# Editing an antibody Fv against Q10081

The target was the protein with UniProt accession Q10081: MSNLEFVYKYFNSLDVKELYDIYLLRTNVFVVEQKCAYPEVDEIDLKCGHLMLRNANGKLVAYARLIPEQQQTVRIGRVVVDPDERKNGYGRKLMLQALETSKQEFSSSKTFVLSSQEYAQPLYRSVGFKKCSDAYLEDGIPHVEMRLEL

The starting Fv, numbered sequentially along each chain: VH: QVQLVQSGAEVKKPGSSVKVSCKASGYTFTDYYMHWVRQAPGQGLEWIGAIDPSDSYTAYNQKFKGRATITADKSTSTAYMELSSLRSEDTAVYYCARGYWDTAMVPFDYWGQGTLVTVSS VL: QIQLTQSPSSLSASVGDRVTITCSASQSISYMYWYQQKPGKAPKAWIYAASSLQSGVPSRFSGSGSGTDYTLTISSLQPEDFATYYCQQYSSYPLTFGGGTKVEIK

A model of the two together, with the target as the first chain:
Amino acid sequence: MSNLEFVYKYFNSLDVKELYDIYLLRTNVFVVEQKCAYPEVDEIDLKCGHLMLRNANGKLVAYARLIPEQQQTVRIGRVVVDPDERKNGYGRKLMLQALETSKQEFSSSKTFVLSSQEYAQPLYRSVGFKKCSDAYLEDGIPHVEMRLEL
Amino acid sequence: QVQLVQSGAEVKKPGSSVKVSCKASGYTFTDYYMHWVRQAPGQGLEWIGAIDPSDSYTAYNQKFKGRATITADKSTSTAYMELSSLRSEDTAVYYCARGYWDTAMVPFDYWGQGTLVTVSS
Amino acid sequence: QIQLTQSPSSLSASVGDRVTITCSASQSISYMYWYQQKPGKAPKAWIYAASSLQSGVPSRFSGSGSGTDYTLTISSLQPEDFATYYCQQYSSYPLTFGGGTKVEIK
Repeated sequence: MSNLEFVYKYFNSLDVKELYDIYLLRTNVFVVEQKCAYPEVDEIDLKCGHLMLRNANGKLVAYARLIPEQQQTVRIGRVVVDPDERKNGYGRKLMLQALETSKQEFSSSKTFVLSSQEYAQPLYRSVGFKKCSDAYLEDGIPHVEMRLEL
Repeated sequence: QVQLVQSGAEVKKPGSSVKVSCKASGYTFTDYYMHWVRQAPGQGLEWIGAIDPSDSYTAYNQKFKGRATITADKSTSTAYMELSSLRSEDTAVYYCARGYWDTAMVPFDYWGQGTLVTVSS
Repeated sequence: QIQLTQSPSSLSASVGDRVTITCSASQSISYMYWYQQKPGKAPKAWIYAASSLQSGVPSRFSGSGSGTDYTLTISSLQPEDFATYYCQQYSSYPLTFGGGTKVEIK
């Protein structure tokens, strides 16, 4: 029934198919669907961890990147679920795993942060994040900073 | 199965308050936001605000901030919306609607039956 | 706040016609949602994330668009499609709806 597989790799450990799958998913959602006309691929990708959720057929259904920012803080970014896989609870599952993987991979981490589009807050609140800023523009789109502390 | 059952119709005088209830069943109440949306006769839909029942975090349409109070009672799985200082233009059907958490942007998948509030002049 | 302008406000068409409803946002949005409402009933989720059909929605319905301009299309109108259709954005608070498009069958 729950034939989901999480795969976590630092950039240099990704194979070319994994990288292709990640960029296909991110660009289809953030660039094509959401029309964010900014460079989707950036230098942070080279220096962070990549968390993938695959279903039983091997399809990449959800993704996030984990960015260590300081000794005790991890930023979670590029959180995305495949449009055809929505309503399966994968966003929540991804976020719970992102927190667990961050604790394992960045053992001193105590603070988790993300920049949320205003509409995405309910997802992050469901796993314990709280809004900690007023709205601000990121690439022309309204966002809020959200934080979870252990 | 998911159900949202709202309190019955109300007739109110200008200047008074109304409190509409929305009892949820068939799901874990605290896993979803509860939204309130109203519809004046012959008019479109207007979002009032929402509550996260797990910790009572609220968001309001600024148009209603100061007049609308949205609350939730976890022990009874019931959300409430209270609107004060009623005016004739507040006459509307008031709906509760559940917000689903997958992918952050899930439509309101279940709605209450609506509560007609009539503010008579 | 983001204003949504639906067009037309009403239309009358025959069974089998292709019907197109538009929704224009005052600024670019990430997602457009569509609801169907029949008289005396609460709205029903119909199309989410611009183009994905809610479970149970007939395949004659489709959604498309991006940025500020979105459409709902019924490829072959049926008698049960009589309803008012609302667009909705969930990109920024306050959440806002279009004014609605009433579809009537001749």

All structures and effects on binding described here were a model's predictions, not measurements.

## Heavy-chain Y33W and W101E

According to the prediction, heavy-chain Y33W and W101E made the binder better at holding the target. The starting design had no reliable pose, so its contacts were unknown. Now Trp33, in CDR-H1, lay against target Gln121, Pro122 and Arg125, while Glu101, in CDR-H3, met target Tyr119 and Pro122. A broad indole ring plausibly suited this helical surface, though neither edit was tested alone. This mutant became the working design.

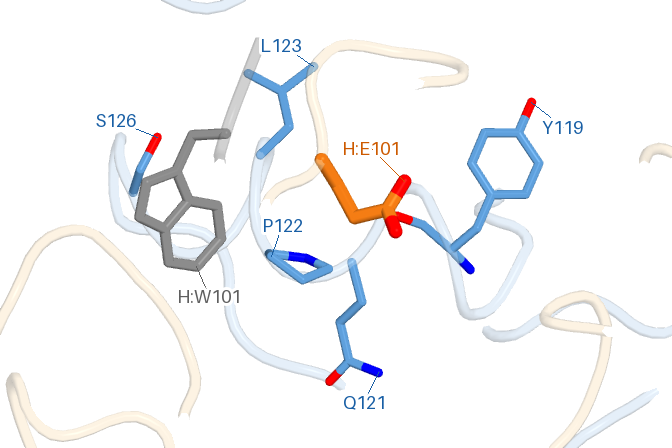
Heavy-chain W101E, with the old side chain gray, the new one orange, and target residues including Tyr119 and Pro122 blue. Throughout, dashed lines are the polar contacts of just the one model drawn; a bond that most other predictions lack is treated as absent in the text.

## Heavy-chain W33Y with light-chain A49G and Q54E

With heavy-chain W33Y and light-chain A49G and Q54E, the binder was expected to grip more loosely than the working design. In CDR-L2, Ala49 had only grazed target Glu33 and Arg86, and Gln54 had brushed target Lys87. Heavy-chain Trp33 had made the more substantial contact, but the mutant had no dependable pose to show which change mattered. It was dropped.

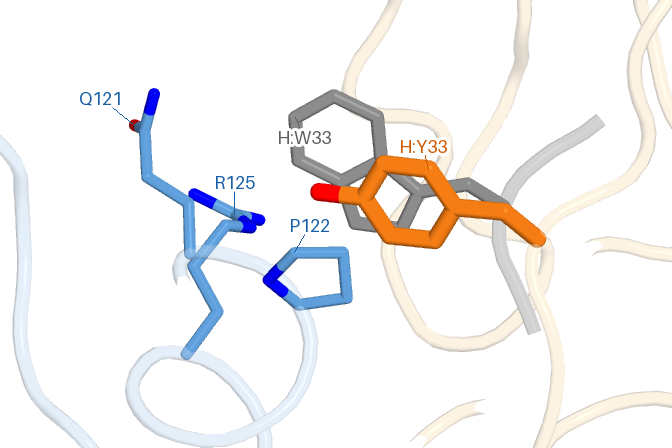
Heavy-chain W33Y beside target Gln121, Pro122 and Arg125.

## Heavy-chain W33Y and D52Y

Relative to the working design, heavy-chain W33Y and D52Y were predicted to disfavor complex formation. Asp52, in CDR-H2, had formed a salt bridge with target Arg125, which a neutral tyrosine could not replace. That loss may have contributed, although the mutant could not be placed reliably. Neither edit was kept.

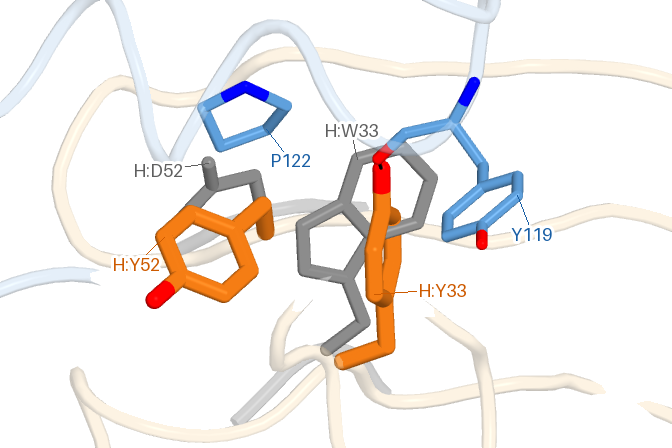
Heavy-chain W33Y and D52Y near target Tyr119 and Pro122, with the old binder laid onto the new pose.

## Heavy-chain W33Y and A104F

Heavy-chain W33Y and A104F made the modelled binder worse at holding the target. The small Ala104, in CDR-H3, had rested against target Arg86. The new pose was too uncertain to say whether phenylalanine fitted there, and its effect could not be separated from that of W33Y. The working design stood.

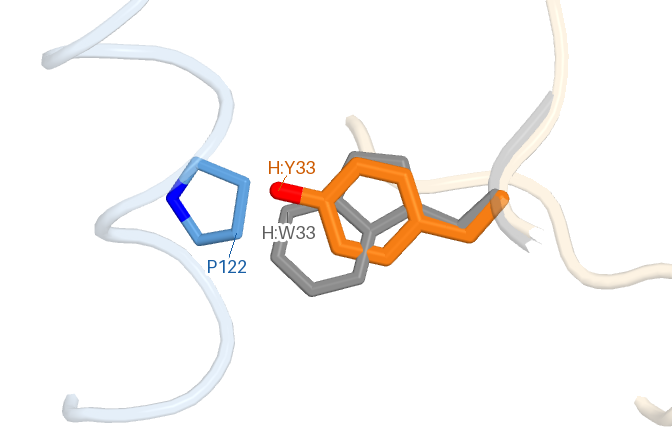
Heavy-chain W33Y near target Pro122, with the old binder superimposed on the new pose.

## Heavy-chain W33Y and S54Y

Once heavy-chain W33Y and S54Y were made, the predicted grip was looser than the working design's. Ser54, in CDR-H2, had no steady contact to lose, and no trustworthy pose emerged. This mutant was also discarded. The recurring W33Y suggested that tryptophan helped in this background, but every comparison included other edits.

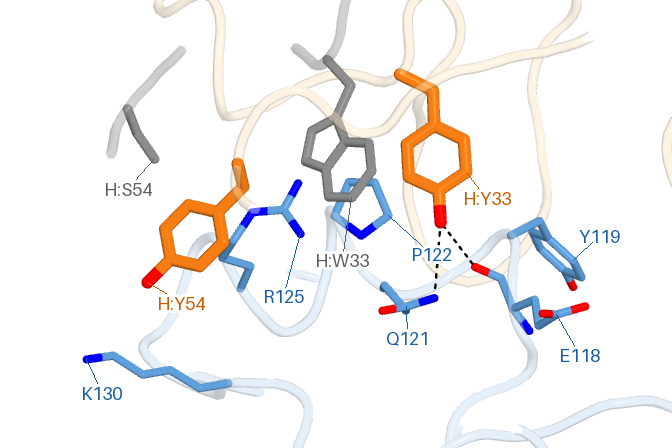
Heavy-chain W33Y and S54Y with target residues including Gln121, Pro122, Arg125 and Lys130.

## Heavy-chain W33Y, T103V and M105Y

In the model, heavy-chain W33Y, T103V and M105Y seemed to disfavor complex formation. In CDR-H3, Thr103 had hydrogen-bonded through its backbone to target Tyr119, and Met105 had leaned on target Lys87. Valine has the same backbone groups, so that bond need not have broken. Without a credible new pose the cause remained open, and the edits were set aside.

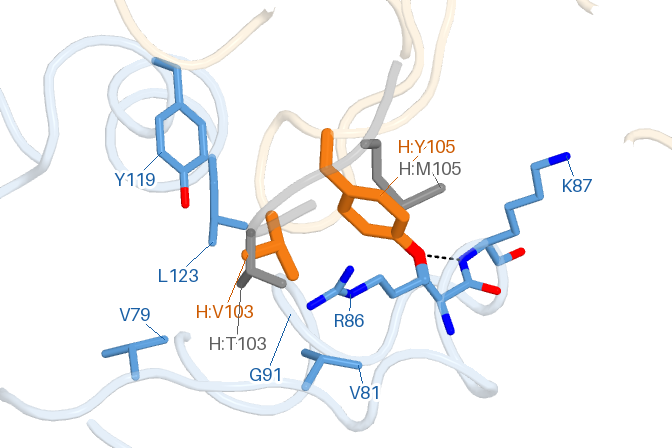
Heavy-chain T103V and M105Y with target residues including Val81, Arg86, Lys87 and Tyr119.

## Heavy-chain E101Y and D102E

According to the prediction, heavy-chain E101Y and D102E improved the binder's hold. Glu101 had sat against target Tyr119 and Pro122, whereas Tyr101 only skimmed target Pro122 and Leu123. Asp102 had hydrogen-bonded to the backbone of target Gly91, whereas the longer Glu102 lightly touched target Gly89, Tyr90 and Gly91. These fainter contacts did not explain the gain. Both edits entered the working design.

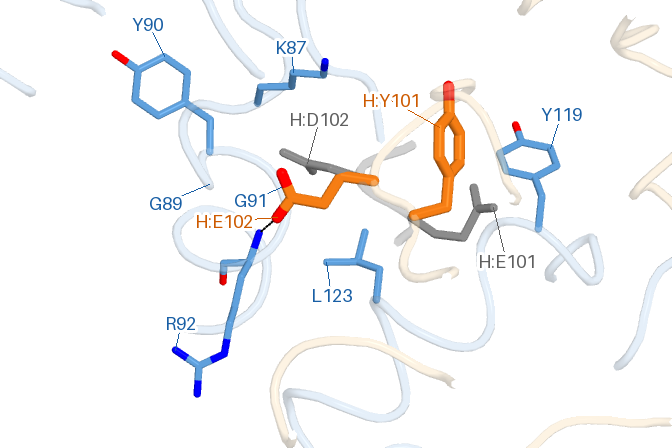
Heavy-chain E101Y and D102E with target residues including Gly89, Tyr90, Gly91 and Leu123.

## Heavy-chain T103F with light-chain S28Y and S30T

With heavy-chain T103F and light-chain S28Y and S30T, the binder was expected to grip more tightly than the working design. Heavy-chain Thr103 had by then only grazed target Val81, Arg86 and Tyr119. Phe103 settled into a largely hydrophobic patch formed by target Val79, Val81, Tyr119, Ala120, Leu123 and Tyr124.

In CDR-L1, Ser28 had scarcely reached the target around Ile141. Tyr28 pressed against that residue and hydrogen-bonded to the backbone of target Gln34. Light-chain Thr30 kept the serine's contact with target Gln34 and hydrogen bond to Gln117, and also reached Tyr119. Elsewhere, heavy-chain Tyr101 closed onto target Leu123, while light-chain Ser92 left target Pro122. Burying more nonpolar surface probably helped, though no single edit could be credited. All three were carried forward.

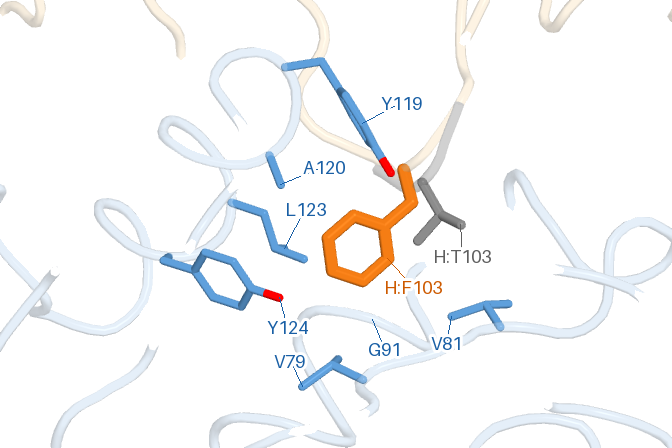
Heavy-chain T103F among target residues including Val79, Val81, Tyr119 and Leu123.

## Heavy-chain D55W

Relative to the working design, heavy-chain D55W was predicted to disfavor complex formation strongly. Asp55, in CDR-H2, had made a salt bridge with target Arg125, and with tryptophan there the binder had no reliable pose. This lone edit implicated the position directly, with lost charge pairing, added bulk or both as likely causes. The aspartate stayed.

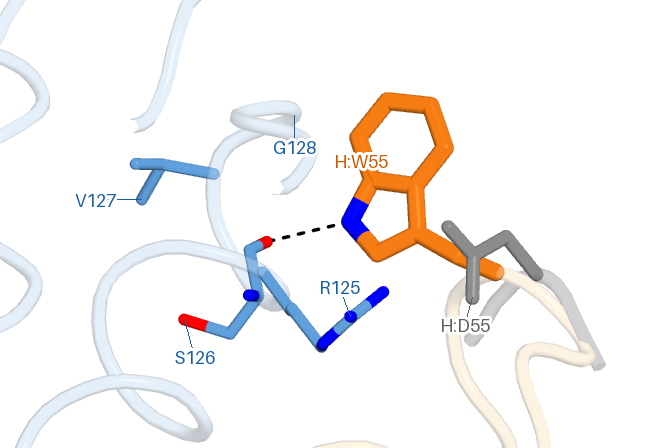
Heavy-chain D55W near target Arg125, Ser126, Val127 and Gly128, with the old binder laid onto the new pose.

## Heavy-chain F103L

Heavy-chain F103L made the modelled binder better at holding the target. Leu103 retained target Tyr119, Ala120 and Leu123 but gave up Val79, Val81 and Tyr124, while light-chain Thr30 gained packing against target Gln117. The smaller, more flexible side chain may have fitted the helix more comfortably despite touching less of the target. Leucine joined the working design.

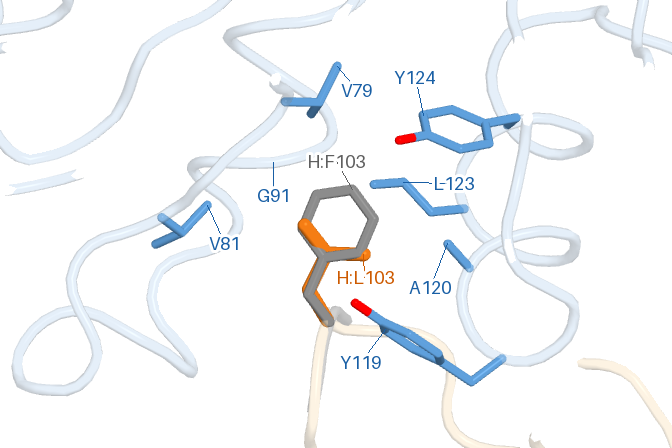
Heavy-chain F103L among target residues including Tyr119, Ala120 and Leu123.

## Heavy-chain W33Y and A104Y

Once heavy-chain W33Y and A104Y were made, the computed grip was about as tight as the working design's. Tyr33 covered target Pro122 and Arg125 just as Trp33 had, so tryptophan was not indispensable. Tyr104 kept the alanine's contact with target Arg86, added Val81 and Tyr119, and hydrogen-bonded to the Val81 backbone. Heavy-chain Tyr101 gained a backbone hydrogen bond with target Leu123, but heavy-chain Glu102 lost its bond to target Gly89. Gains and losses may have cancelled, and the edits were not adopted.

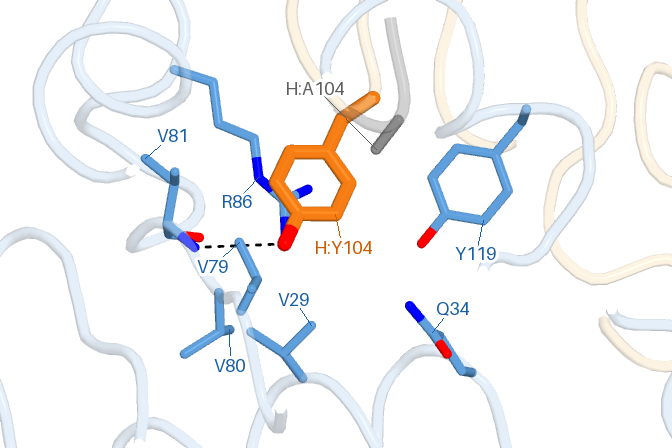
Heavy-chain A104Y with target residues including Val81, Arg86 and Tyr119.

## Heavy-chain W33L and M105Q with light-chain S92N

In the model, heavy-chain W33L and M105Q with light-chain S92N greatly disfavored complex formation. Heavy-chain Trp33 had covered target Pro122 and Arg125, and heavy-chain Met105 had lain along target Arg86 and Lys87. Light-chain Ser92, in CDR-L3, had merely brushed target Glu118. Losing an aromatic face and making the methionine site polar could both have cost packing, but no dependable pose confirmed this. The mutant was dropped.

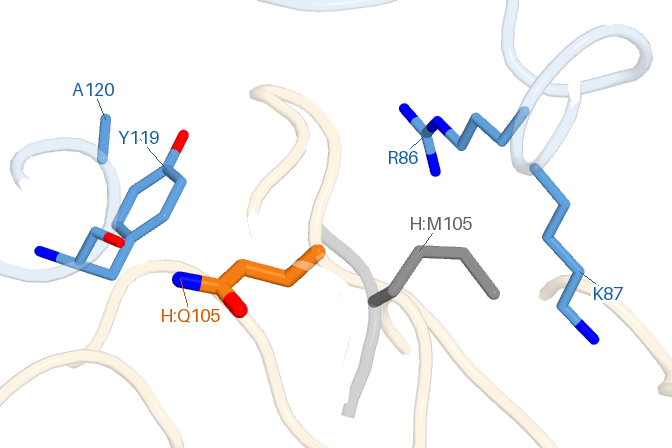
Heavy-chain M105Q beside target Arg86, Lys87, Tyr119 and Ala120.

## Heavy-chain A59D and L103F

According to the prediction, heavy-chain A59D and L103F weakened the binder's hold. In CDR-H2, Ala59 had made no steady contact, whereas Asp59 formed a salt bridge with target Lys131, which also hydrogen-bonded to heavy-chain Tyr57. Phe103 met target Val79, Val80 and Leu123, ceding Tyr119 and Ala120 to heavy-chain Tyr101.

Meanwhile, heavy-chain Ala104 and Met105 lost their packing against target Arg86 and Lys87 respectively, as did light-chain Thr30 against target Gln117. The new salt bridge apparently did not pay for this rearrangement, and neither edit was kept.

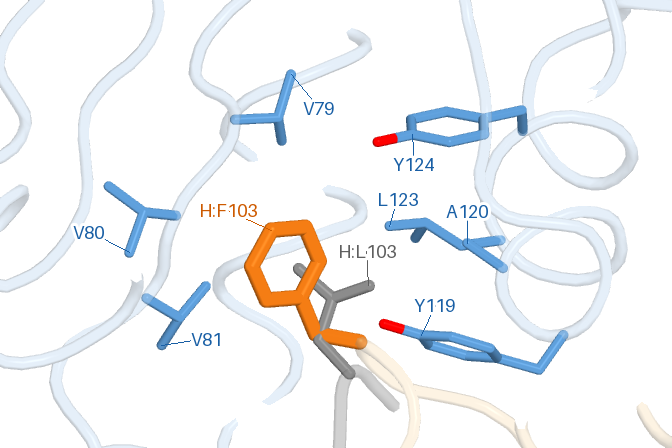
Heavy-chain L103F among target residues including Val79, Val80 and Leu123.

## Heavy-chain A50E, Y57S and L103F

With heavy-chain A50E, Y57S and L103F, the binder was expected to grip far more loosely than the working design. In CDR-H2, Ala50 had no steady target contact, while Tyr57 had rested on target Arg125. The edits added a charge, removed that ring and enlarged the leucine facing target Tyr119, Ala120 and Leu123. With no credible pose, their effects could not be untangled. The working design stood.

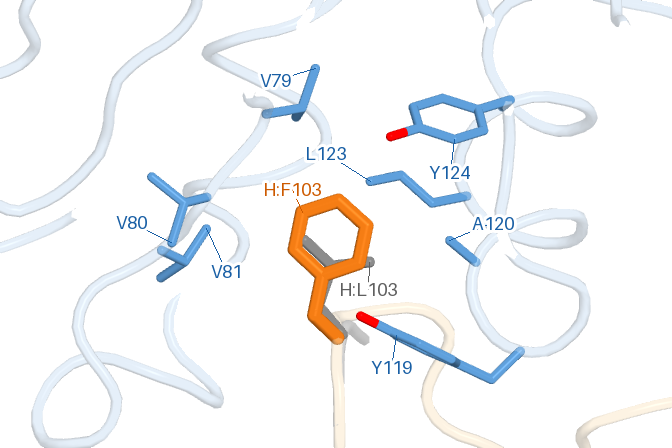
Heavy-chain L103F with target residues including Tyr119, Ala120 and Leu123.

## The final design and what the target wants

The best design was the one reached with heavy-chain F103L: VH: QVQLVQSGAEVKKPGSSVKVSCKASGYTFTDYWMHWVRQAPGQGLEWIGAIDPSDSYTAYNQKFKGRATITADKSTSTAYMELSSLRSEDTAVYYCARGYYELAMVPFDYWGQGTLVTVSS VL: QIQLTQSPSSLSASVGDRVTITCSASQYITYMYWYQQKPGKAPKAWIYAASSLQSGVPSRFSGSGSGTDYTLTISSLQPEDFATYYCQQYSSYPLTFGGGTKVEIK

Relative to the start, it carried heavy-chain Y33W, W101Y, D102E and T103L, plus light-chain S28Y and S30T. Its predicted binding was far better, with moderate confidence in the modelled interface.

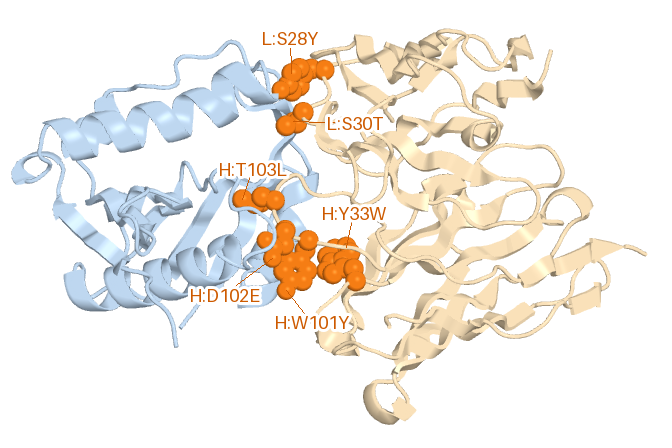
The whole final complex, with the target pale blue, the binder pale orange and side chains that differ from the start as orange spheres.

The predictions favored acids and aromatic rings around target Arg125. Heavy-chain Asp52 and Asp55 formed salt bridges with it, Asp55 also reaching target Lys130, while heavy-chain Trp33 and Tyr57 supplied packing.

In CDR-H3, they favored a medium-sized hydrophobic residue at position 103, leucine over phenylalanine, against target Tyr119, Ala120 and Leu123. Around it, heavy-chain Tyr101 covered target Arg92, Pro122 and Leu123, and heavy-chain Glu102 hydrogen-bonded to the target backbone at Lys87 and Gly89. The nonpolar heavy-chain Ala104 and Met105 lay against the target's Arg86 loop.

On the light chain, the favored design used side chains able both to pack and to hydrogen-bond. Tyr28, Thr30 and Tyr31 gathered around target Gln34, while light-chain Tyr90 and Tyr93 met target Glu118.

The predictions argued most directly against replacing heavy-chain Asp55 with a bulky neutral residue. Mutants that removed the ring at heavy-chain position 33 or 57 also fared much worse, though they carried other edits too. Extra contacts brought no assured gain when existing ones were displaced.